# Substitutions in a minibinder against a PTS EIIA type-2 domain

The target was a PTS EIIA type-2 domain-containing protein from candidate phyla bacteria.

Target sequence: MIENYLKGRFKNHLRSREKRQAVKELFETTDQPPPVLQRIYAREREFPTGIGCGVAIPRYLGKEVKEATLSLGLSRGGIEFGTLDRKPVKIIWLLIFPEHERKKYTEILVRLIRLANTEEFRSQVLNVASVEELVELIKDLDR

Starting binder: GSEEILQDLKRRLREAAAIPDRDEARRQRDAVMEEAFRLKQSGKISQSQYFGAQAEAFIASADM

Folding the sequences together gives this model.
């Protein structure tokens, strides 16, 4: 399910070392309308999405979005998101959904948080070499 | 027990998200999440329950 979104939207090695640049780098994996990036920045400022354990989930749900996208970016050096546990973020999801798909958006969000809680996912995802390995890992652990 | 604590945290997160003043909503949400983090660090709720509160906060704020 989650894995079906990630063809062409997986950045195994984020080049960016700063939060806004990393979100922009992930946004560039999508064909979303350019103004949506500013909405993501505004949402992140209002409610930062570093949830702890090295994971962040920047997101946007809105009427101007026509097609849902989910992107994943990995930064093994870590990026500061200002989390309560003070751990740099190494795993960044970008979740962009049209307003009329709110139910699916919520389902995906819950699944991403569950994966973030899975120690095996957090450690093994940093070792994948390809989108195919990523897909297999997600299929094994997103149950 | 810890499940009653979690349900109270979730209720307070939903209530915070309903506050019309955006700055006050943010302050209340942040206060609840800071309390949730302390409860997790002290073992009164599990990491899974803490992430459950995070999910509630994200879902409640999606309408904002």
């Amino acid at each position: 399910m989650i894995e079906n979104y990630l063809k062409g939207r997986f950045k195994n090695h984020l080049r960016s070392r700063e939060k806004r640049q990393a979100v922009k780098e992930l946004f560039e994996t999508t064909d979303q309308p350019p103004p949506v990036l500013q909405r993501i920045y505004a949402r992140e400022r209002e409610f930062p999405t570093g949830i702890g354990c090295g994971v962040a989930i920047p997101r946007y749900l809105g009427k101007e979005v026509k097609e849902a996208t989910l992107s994943l970016g990995l930064s093994r050096g870590g990026i500061e998101f200002g989390t309560l546990d003070r751990k740099p973020v190494k795993i960044i999801w970008l979740l962009i959904f049209p307003e009329h798909e709110r139910k699916k958006y919520t389902e995906i969000l819950v699944r991403l948080i569950r994966l973030a809680n899975t120690e095996e996912f957090r450690s093994q995802v940093l070792n994948v070499a390809s989108v195919e390995e990523l897909v297999e890992l997600i299929k094994d652990l997103d149950r | 027990g810890s499940e009653e604590i979690l349900q109270d945290l979730k209720r307070r997160l939903r209530e915070a998200a309903a506050i019309p003043d955006r700055d006050e909503a943010r302050r209340q949400r942040d206060a609840v999440m800071e309390e949730a983090f302390r409860l997790k660090q002290s073992g009164k709720i599990s990491q899974s329950q803490y992430f459950g509160a995070q999910a509630e906060a994200f879902i409640a704020s999606a309408d904002m």

All structures and binding outcomes here were predicted by computer, and none was measured.

## The aromatic face and its rim

The first step put lysine in place of the binder's Arg29 and glutamine in place of Phe51, and was predicted to destabilize the complex severely. Lysine still lay against the target's Phe47 but lost arginine's hydrogen bond to the Glu46 backbone. Phe51, on the binder's third helix, had covered the target's Ile51, Cys53, Ile113, Ala116 and Asn117, whereas glutamine reached only Ile113 and Asn117. The starting design remained the reference, the best so far.

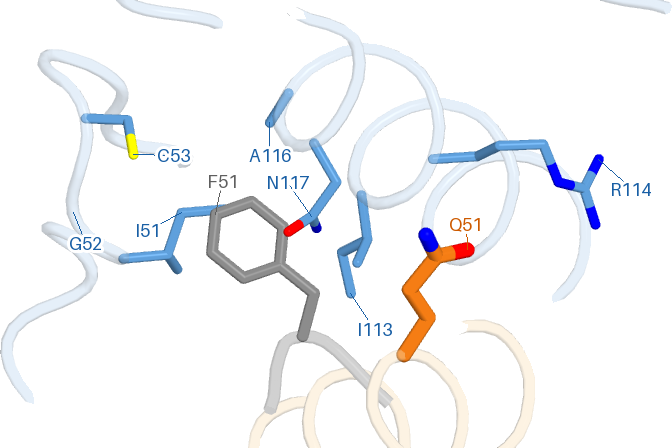
Glutamine (orange) in place of binder Phe51 (gray), with target residues including Ile51, Cys53, Ile113 and Asn117 in blue. Only one of the repeated predictions is pictured each time, with dashes for its possible hydrogen bonds; the text follows the consensus of the predictions, so the two can differ.

Lysine in place of the binder's Phe51, with tyrosine in place of Phe58, was also predicted to be strongly destabilizing. Phe58 had rested on the target's Phe47, Thr49, Ile51, Ile57, Leu109 and Ile113. The variant could not be positioned reliably, so I can only infer that a charge and a hydroxyl suited this largely nonpolar surface poorly.

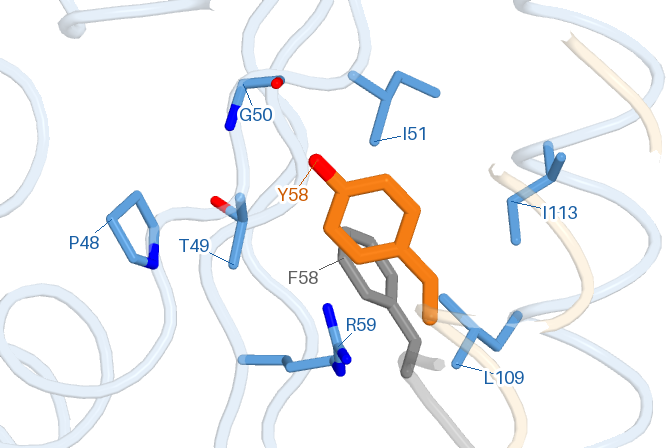
Tyrosine in place of binder Phe58, near target Thr49, Ile51, Leu109 and Ile113.

Methionine in place of Arg22, on the binder's second helix, left predicted stability about the same and was not kept. A salt bridge to the target's Glu46 gave way to a glancing contact, suggesting that the charge pair contributed little.

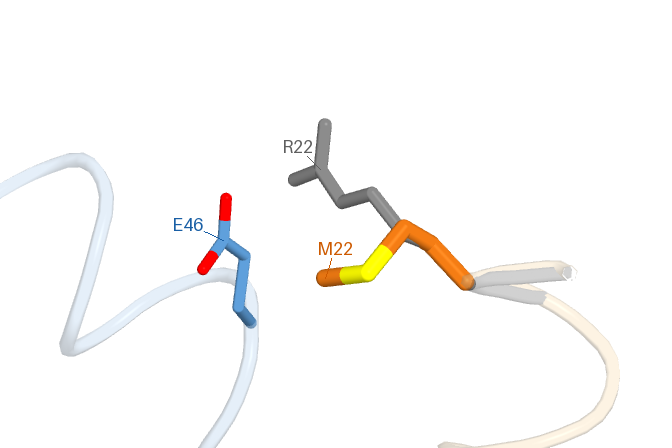
Methionine in place of binder Arg22, beside target Glu46.

With tryptophan in place of the binder's Phe51 and tyrosine in place of Phe58, the prediction was a much less stable complex. The new side chains hydrogen-bonded to the target backbone, at Ile51 and Thr49 respectively. However, tryptophan gave up packing against the target's Ile51 and Ile113, tyrosine lost its Ile57, and binder Gln47 no longer bonded to target Asn117. The added bonds apparently could not make up for the altered fit.

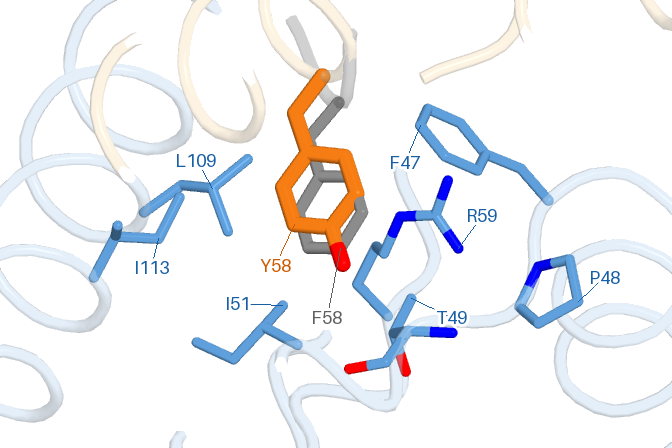
Tyrosine in place of binder Phe58, among target Phe47, Thr49, Ile51 and Ile113.

Valine in place of the binder's Tyr50 and isoleucine in place of Ala57 were together predicted to destabilize the complex sharply. Tyrosine had only grazed the target's Ile51 and Leu84, and valine made no lasting contact. Isoleucine met target Phe47, as alanine had. Nearby, binder Phe51 came off target Ile51 and binder Gln47 lost its bond to target Asn117, so these branched residues may have shifted the helix.

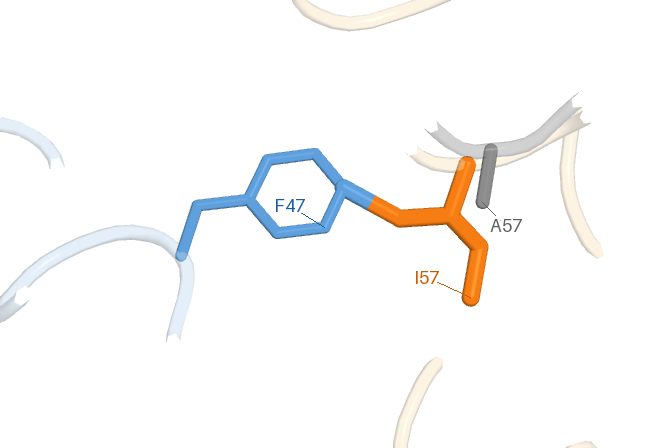
Isoleucine in place of binder Ala57, beside target Phe47.

## The C-terminal end and other peripheral positions

The next step, phenylalanine in place of the binder's Tyr50 and valine in place of Asp63, brought a large predicted destabilization. Phenylalanine brushed the same target residues as tyrosine, while valine traded a salt bridge with target Arg102 for simple packing. Either substitution could have been responsible.

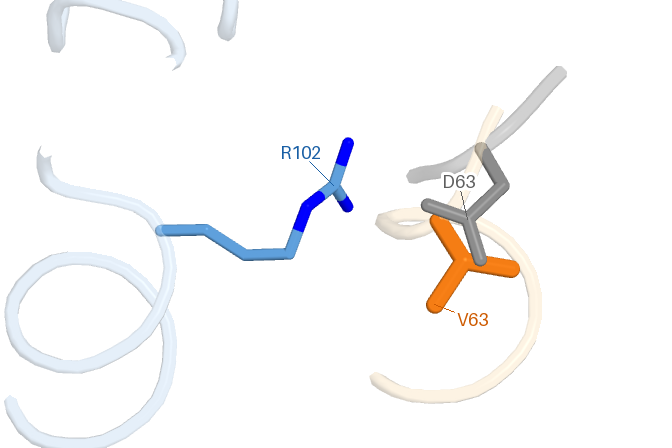
Valine in place of binder Asp63, beside target Arg102.

Asparagine in place of the binder's Asp63, with glutamine in place of Met64, was predicted to stabilize the complex, and this became the reference. Asparagine only skimmed target Arg102, and glutamine lost methionine's faint contact with target Arg43. These contacts did not explain the gain, but the salt bridge was evidently dispensable.

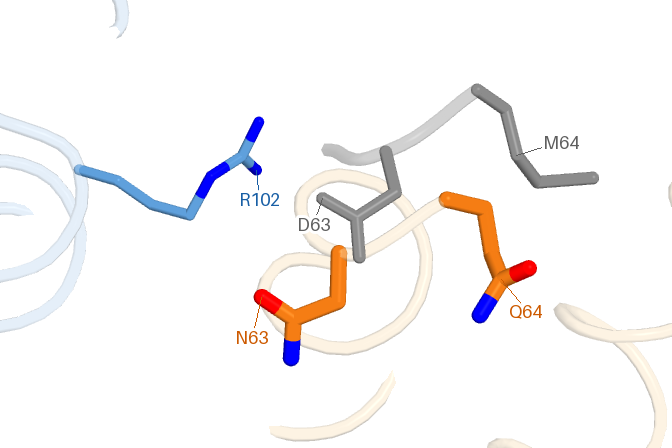
Asparagine in place of binder Asp63 and glutamine in place of Met64, with target Arg102.

Leucine in place of the binder's Glu34 and asparagine in place of Ala62 made no appreciable difference to predicted stability, and neither was retained. Leucine, like glutamate, scarcely reached target Leu84. Asparagine kept the main-chain hydrogen bond to target Arg102 and added packing against Tyr105, without a net benefit for the pair.

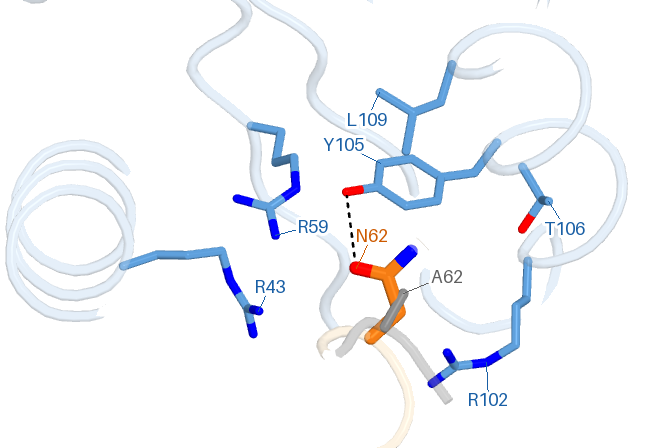
Asparagine in place of binder Ala62, near target Arg102, Tyr105 and Leu109.

## Along the third helix

Tryptophan in place of the binder's Gln54 was predicted to stabilize the complex and was carried forward in a new reference. Glutamine had packed only against the target's Ile51. The indole also lay against target Phe47 and hydrogen-bonded to the Ile51 backbone, while binder Ala62 settled onto target Tyr105. A broad ring with a hydrogen-bond donor probably suited this loop, which offered both greasy side chains and an accessible main chain.

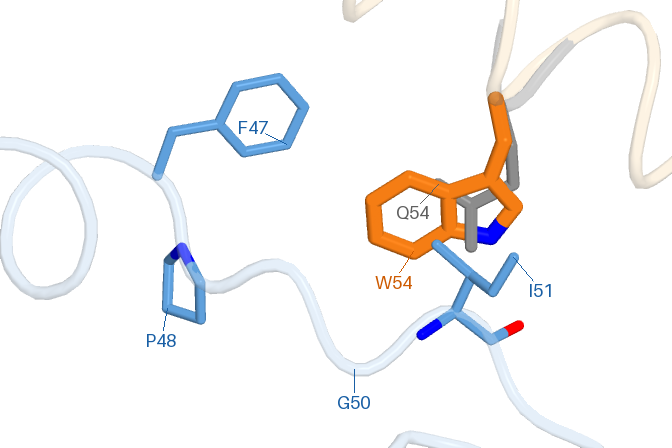
Tryptophan in place of binder Gln54, beside target Phe47, Pro48, Gly50 and Ile51.

A steep fall in predicted stability followed glutamine in place of the binder's Ser48 and lysine in place of Trp54. Serine's hydrogen bond to target Asn117 dwindled to a passing contact with the longer glutamine. Lysine still packed on target Ile51 but lost the backbone bond and the contact with Phe47. Both losses plausibly mattered.

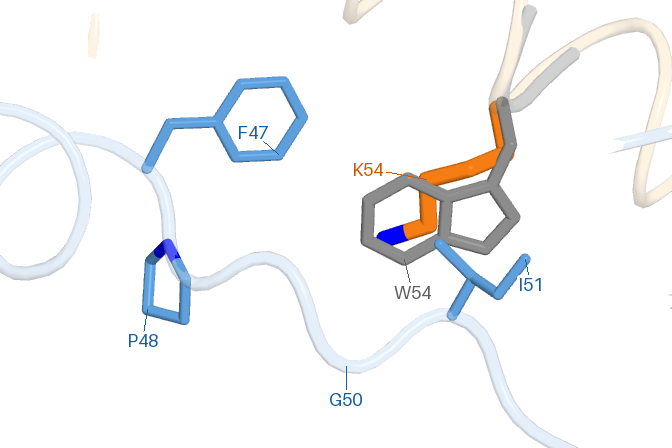
Lysine in place of binder Trp54, near target Phe47 and Ile51.

Isoleucine in place of the binder's Ala62, on its own, was predicted to destabilize the complex greatly. Its contacts with target Arg102 and Tyr105 persisted, but further along the helix, binder Phe51 left target Ile113, and binder Phe58 and Trp54 lost their packing and hydrogen bond, respectively, at target Ile51. Some new packing appeared on Ile113, consistent with a shifted helix. Since asparagine had been tolerated, isoleucine's branching close to the backbone may have been the difficulty.

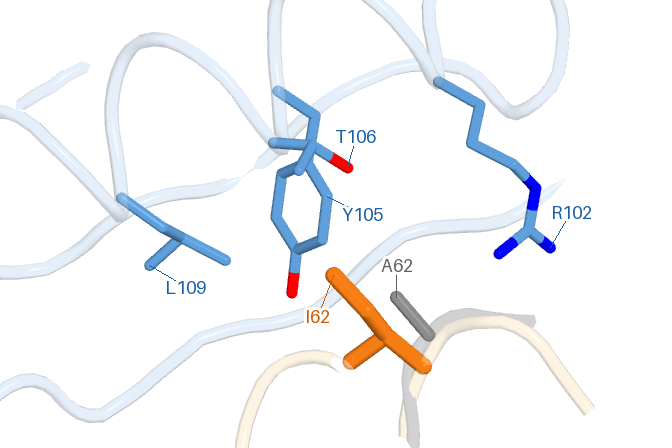
Isoleucine in place of binder Ala62, among target Arg102, Tyr105, Thr106 and Leu109.

Lysine in place of the binder's Trp54, now with alanine in place of Phe58, was predicted to destabilize the complex. Lysine again held only target Ile51, and alanine kept just target Leu109 from phenylalanine's broad footprint. Lost aromatic packing was the likely cost, although the contacts did not explain why it was milder than in the other step with Lys54.

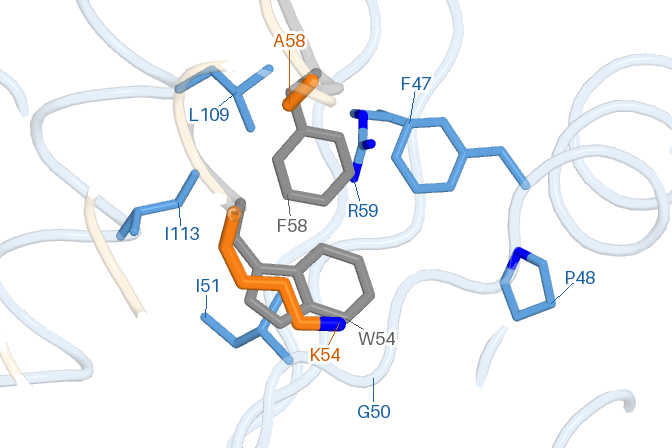
Alanine in place of binder Phe58 and lysine in place of Trp54, near target Phe47, Ile51, Leu109 and Ile113.

## The second helix and the aromatic face

Asparagine in place of the binder's Arg22 and arginine in place of Glu34 were jointly predicted to stabilize the complex, and both entered the reference. Arg22 had by then lost steady contact with the target, and the new residues only grazed target Glu46 and Leu84, respectively. Binder Arg26 gained packing on target Pro48, while binder Phe51 lost target Ala116. Any benefit was probably indirect and could not be assigned to either substitution.

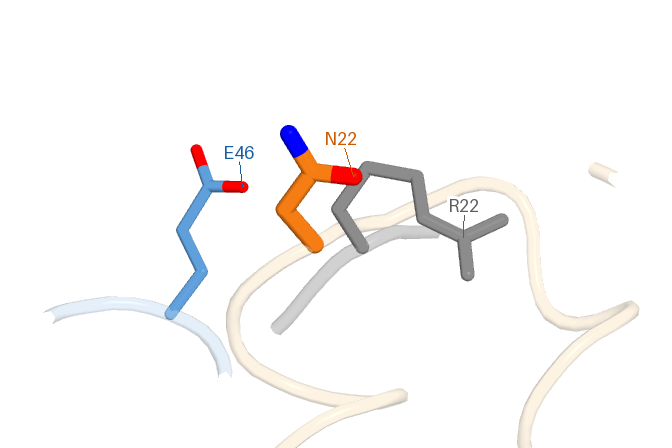
Asparagine in place of binder Arg22, beside target Glu46.

Aspartate in place of the binder's Tyr50, with asparagine in place of Ala62, was predicted to be heavily destabilizing, and no trustworthy binding arrangement emerged. Asparagine had been tolerated earlier, in a different background, so suspicion fell on aspartate. Its charge may have been unwelcome near the target's Ile51 and Leu84, or tyrosine may have supported the binder's own fold.

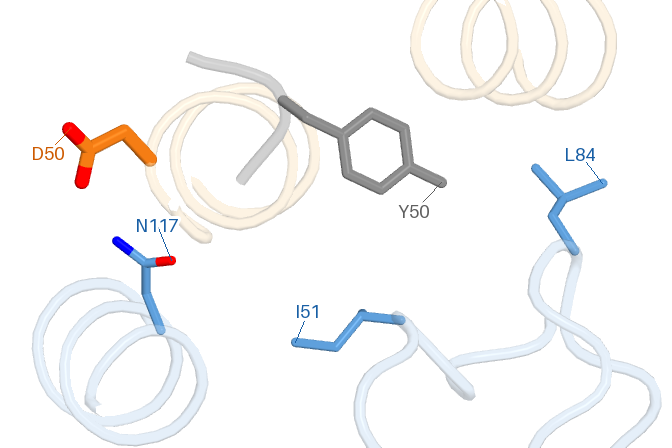
Aspartate in place of binder Tyr50, overlaid on the earlier design's pose, near target Ile51, Leu84 and Asn117.

Glutamine in place of the binder's Phe51, this time alone, caused a large drop in predicted stability. It kept the target's Ile113 and Asn117 but lost Ile51 and Cys53, and binder Arg26 let go of target Arg45 and Pro48. A flexible polar side chain seemed unable to cover the nonpolar patch as the ring had.

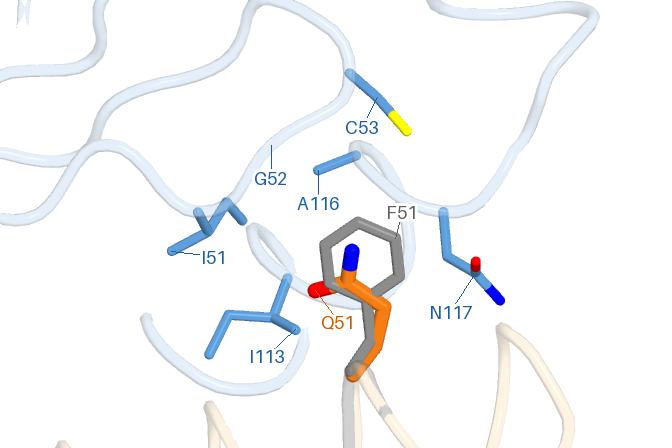
Glutamine in place of binder Phe51, near target Ile51, Cys53, Ile113 and Asn117.

Glutamate in place of the binder's Ala57, together with tryptophan in place of Phe58, was predicted to destabilize the complex markedly. Glutamate exchanged packing on target Phe47 for a salt bridge to Arg59, and tryptophan gained target Ile57 but lost Phe47 and Thr49. Binder Asp30 and Met33 now met target Phe47, while binder Arg26 and Arg29 lost their bonds to the target backbone. The extra bulk may have displaced the second helix.

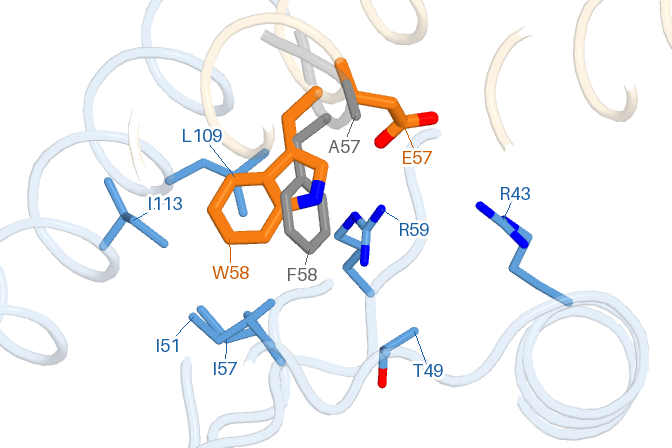
Tryptophan in place of binder Phe58 and glutamate in place of Ala57, near target Thr49, Ile57, Arg59 and Ile113.

Leucine in place of the binder's Phe51 was predicted to destabilize the complex, though less than glutamine had. It retained the target's Ile51, Ile113 and Asn117 but missed Cys53, and the hydrogen bonds from binder Arg26 and Gln47 disappeared. Nonpolar character apparently supplied only part of what the ring provided.

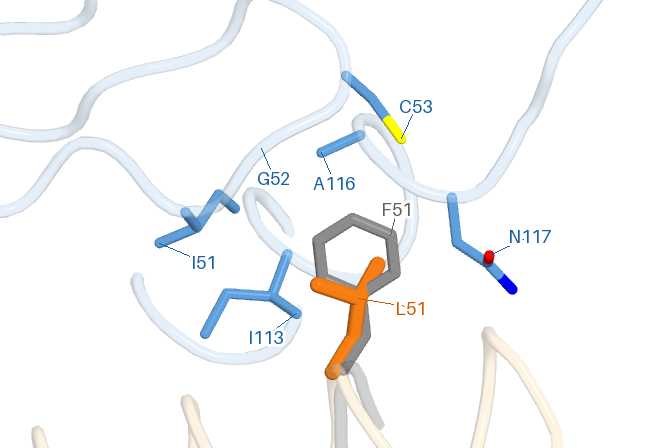
Leucine in place of binder Phe51, near target Ile51, Cys53, Ile113 and Asn117.

## What the target asked of a binder

The best design carried Asn22, Arg34, Trp54, Asn63 and Gln64. It was predicted to form a much more stable complex than the starting binder, with a confidently modelled interface.

Final binder: GSEEILQDLKRRLREAAAIPDNDEARRQRDAVMREAFRLKQSGKISQSQYFGAWAEAFIASANQ

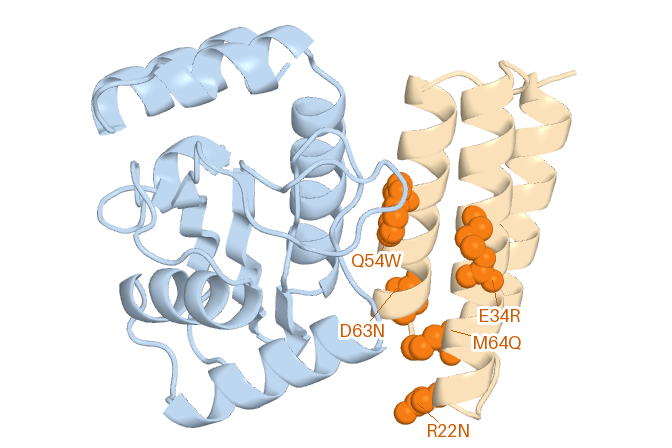
The final complex, with the target pale blue, the binder pale orange and side chains that differ from the start as orange spheres.

The predictions favored an aromatic face on the binder's third helix: phenylalanine at 51 over target Ile51, Cys53 and Ile113, tryptophan at 54 against target Phe47 and the Ile51 backbone, and phenylalanine at 58 reaching target Leu109. The evidence was clearest at 51 and 54, since 58 never changed alone. Around this face, binder Gln47 and Ser48 bonded to target Asn117, Arg26 and Arg29 held the target backbone at Arg45 and Glu46, and Phe37 covered target Leu84 and Asp85.

The predictions also favored keeping the binder's Ala62 and, on evidence from paired substitutions only, Ala57 and Tyr50. Neutral polar residues served at 22, 63 and 64, with no need for salt bridges. They disfavored polar or smaller side chains at binder position 51, isoleucine at 62, and new hydrogen bonds or charge pairs gained at the expense of aromatic packing.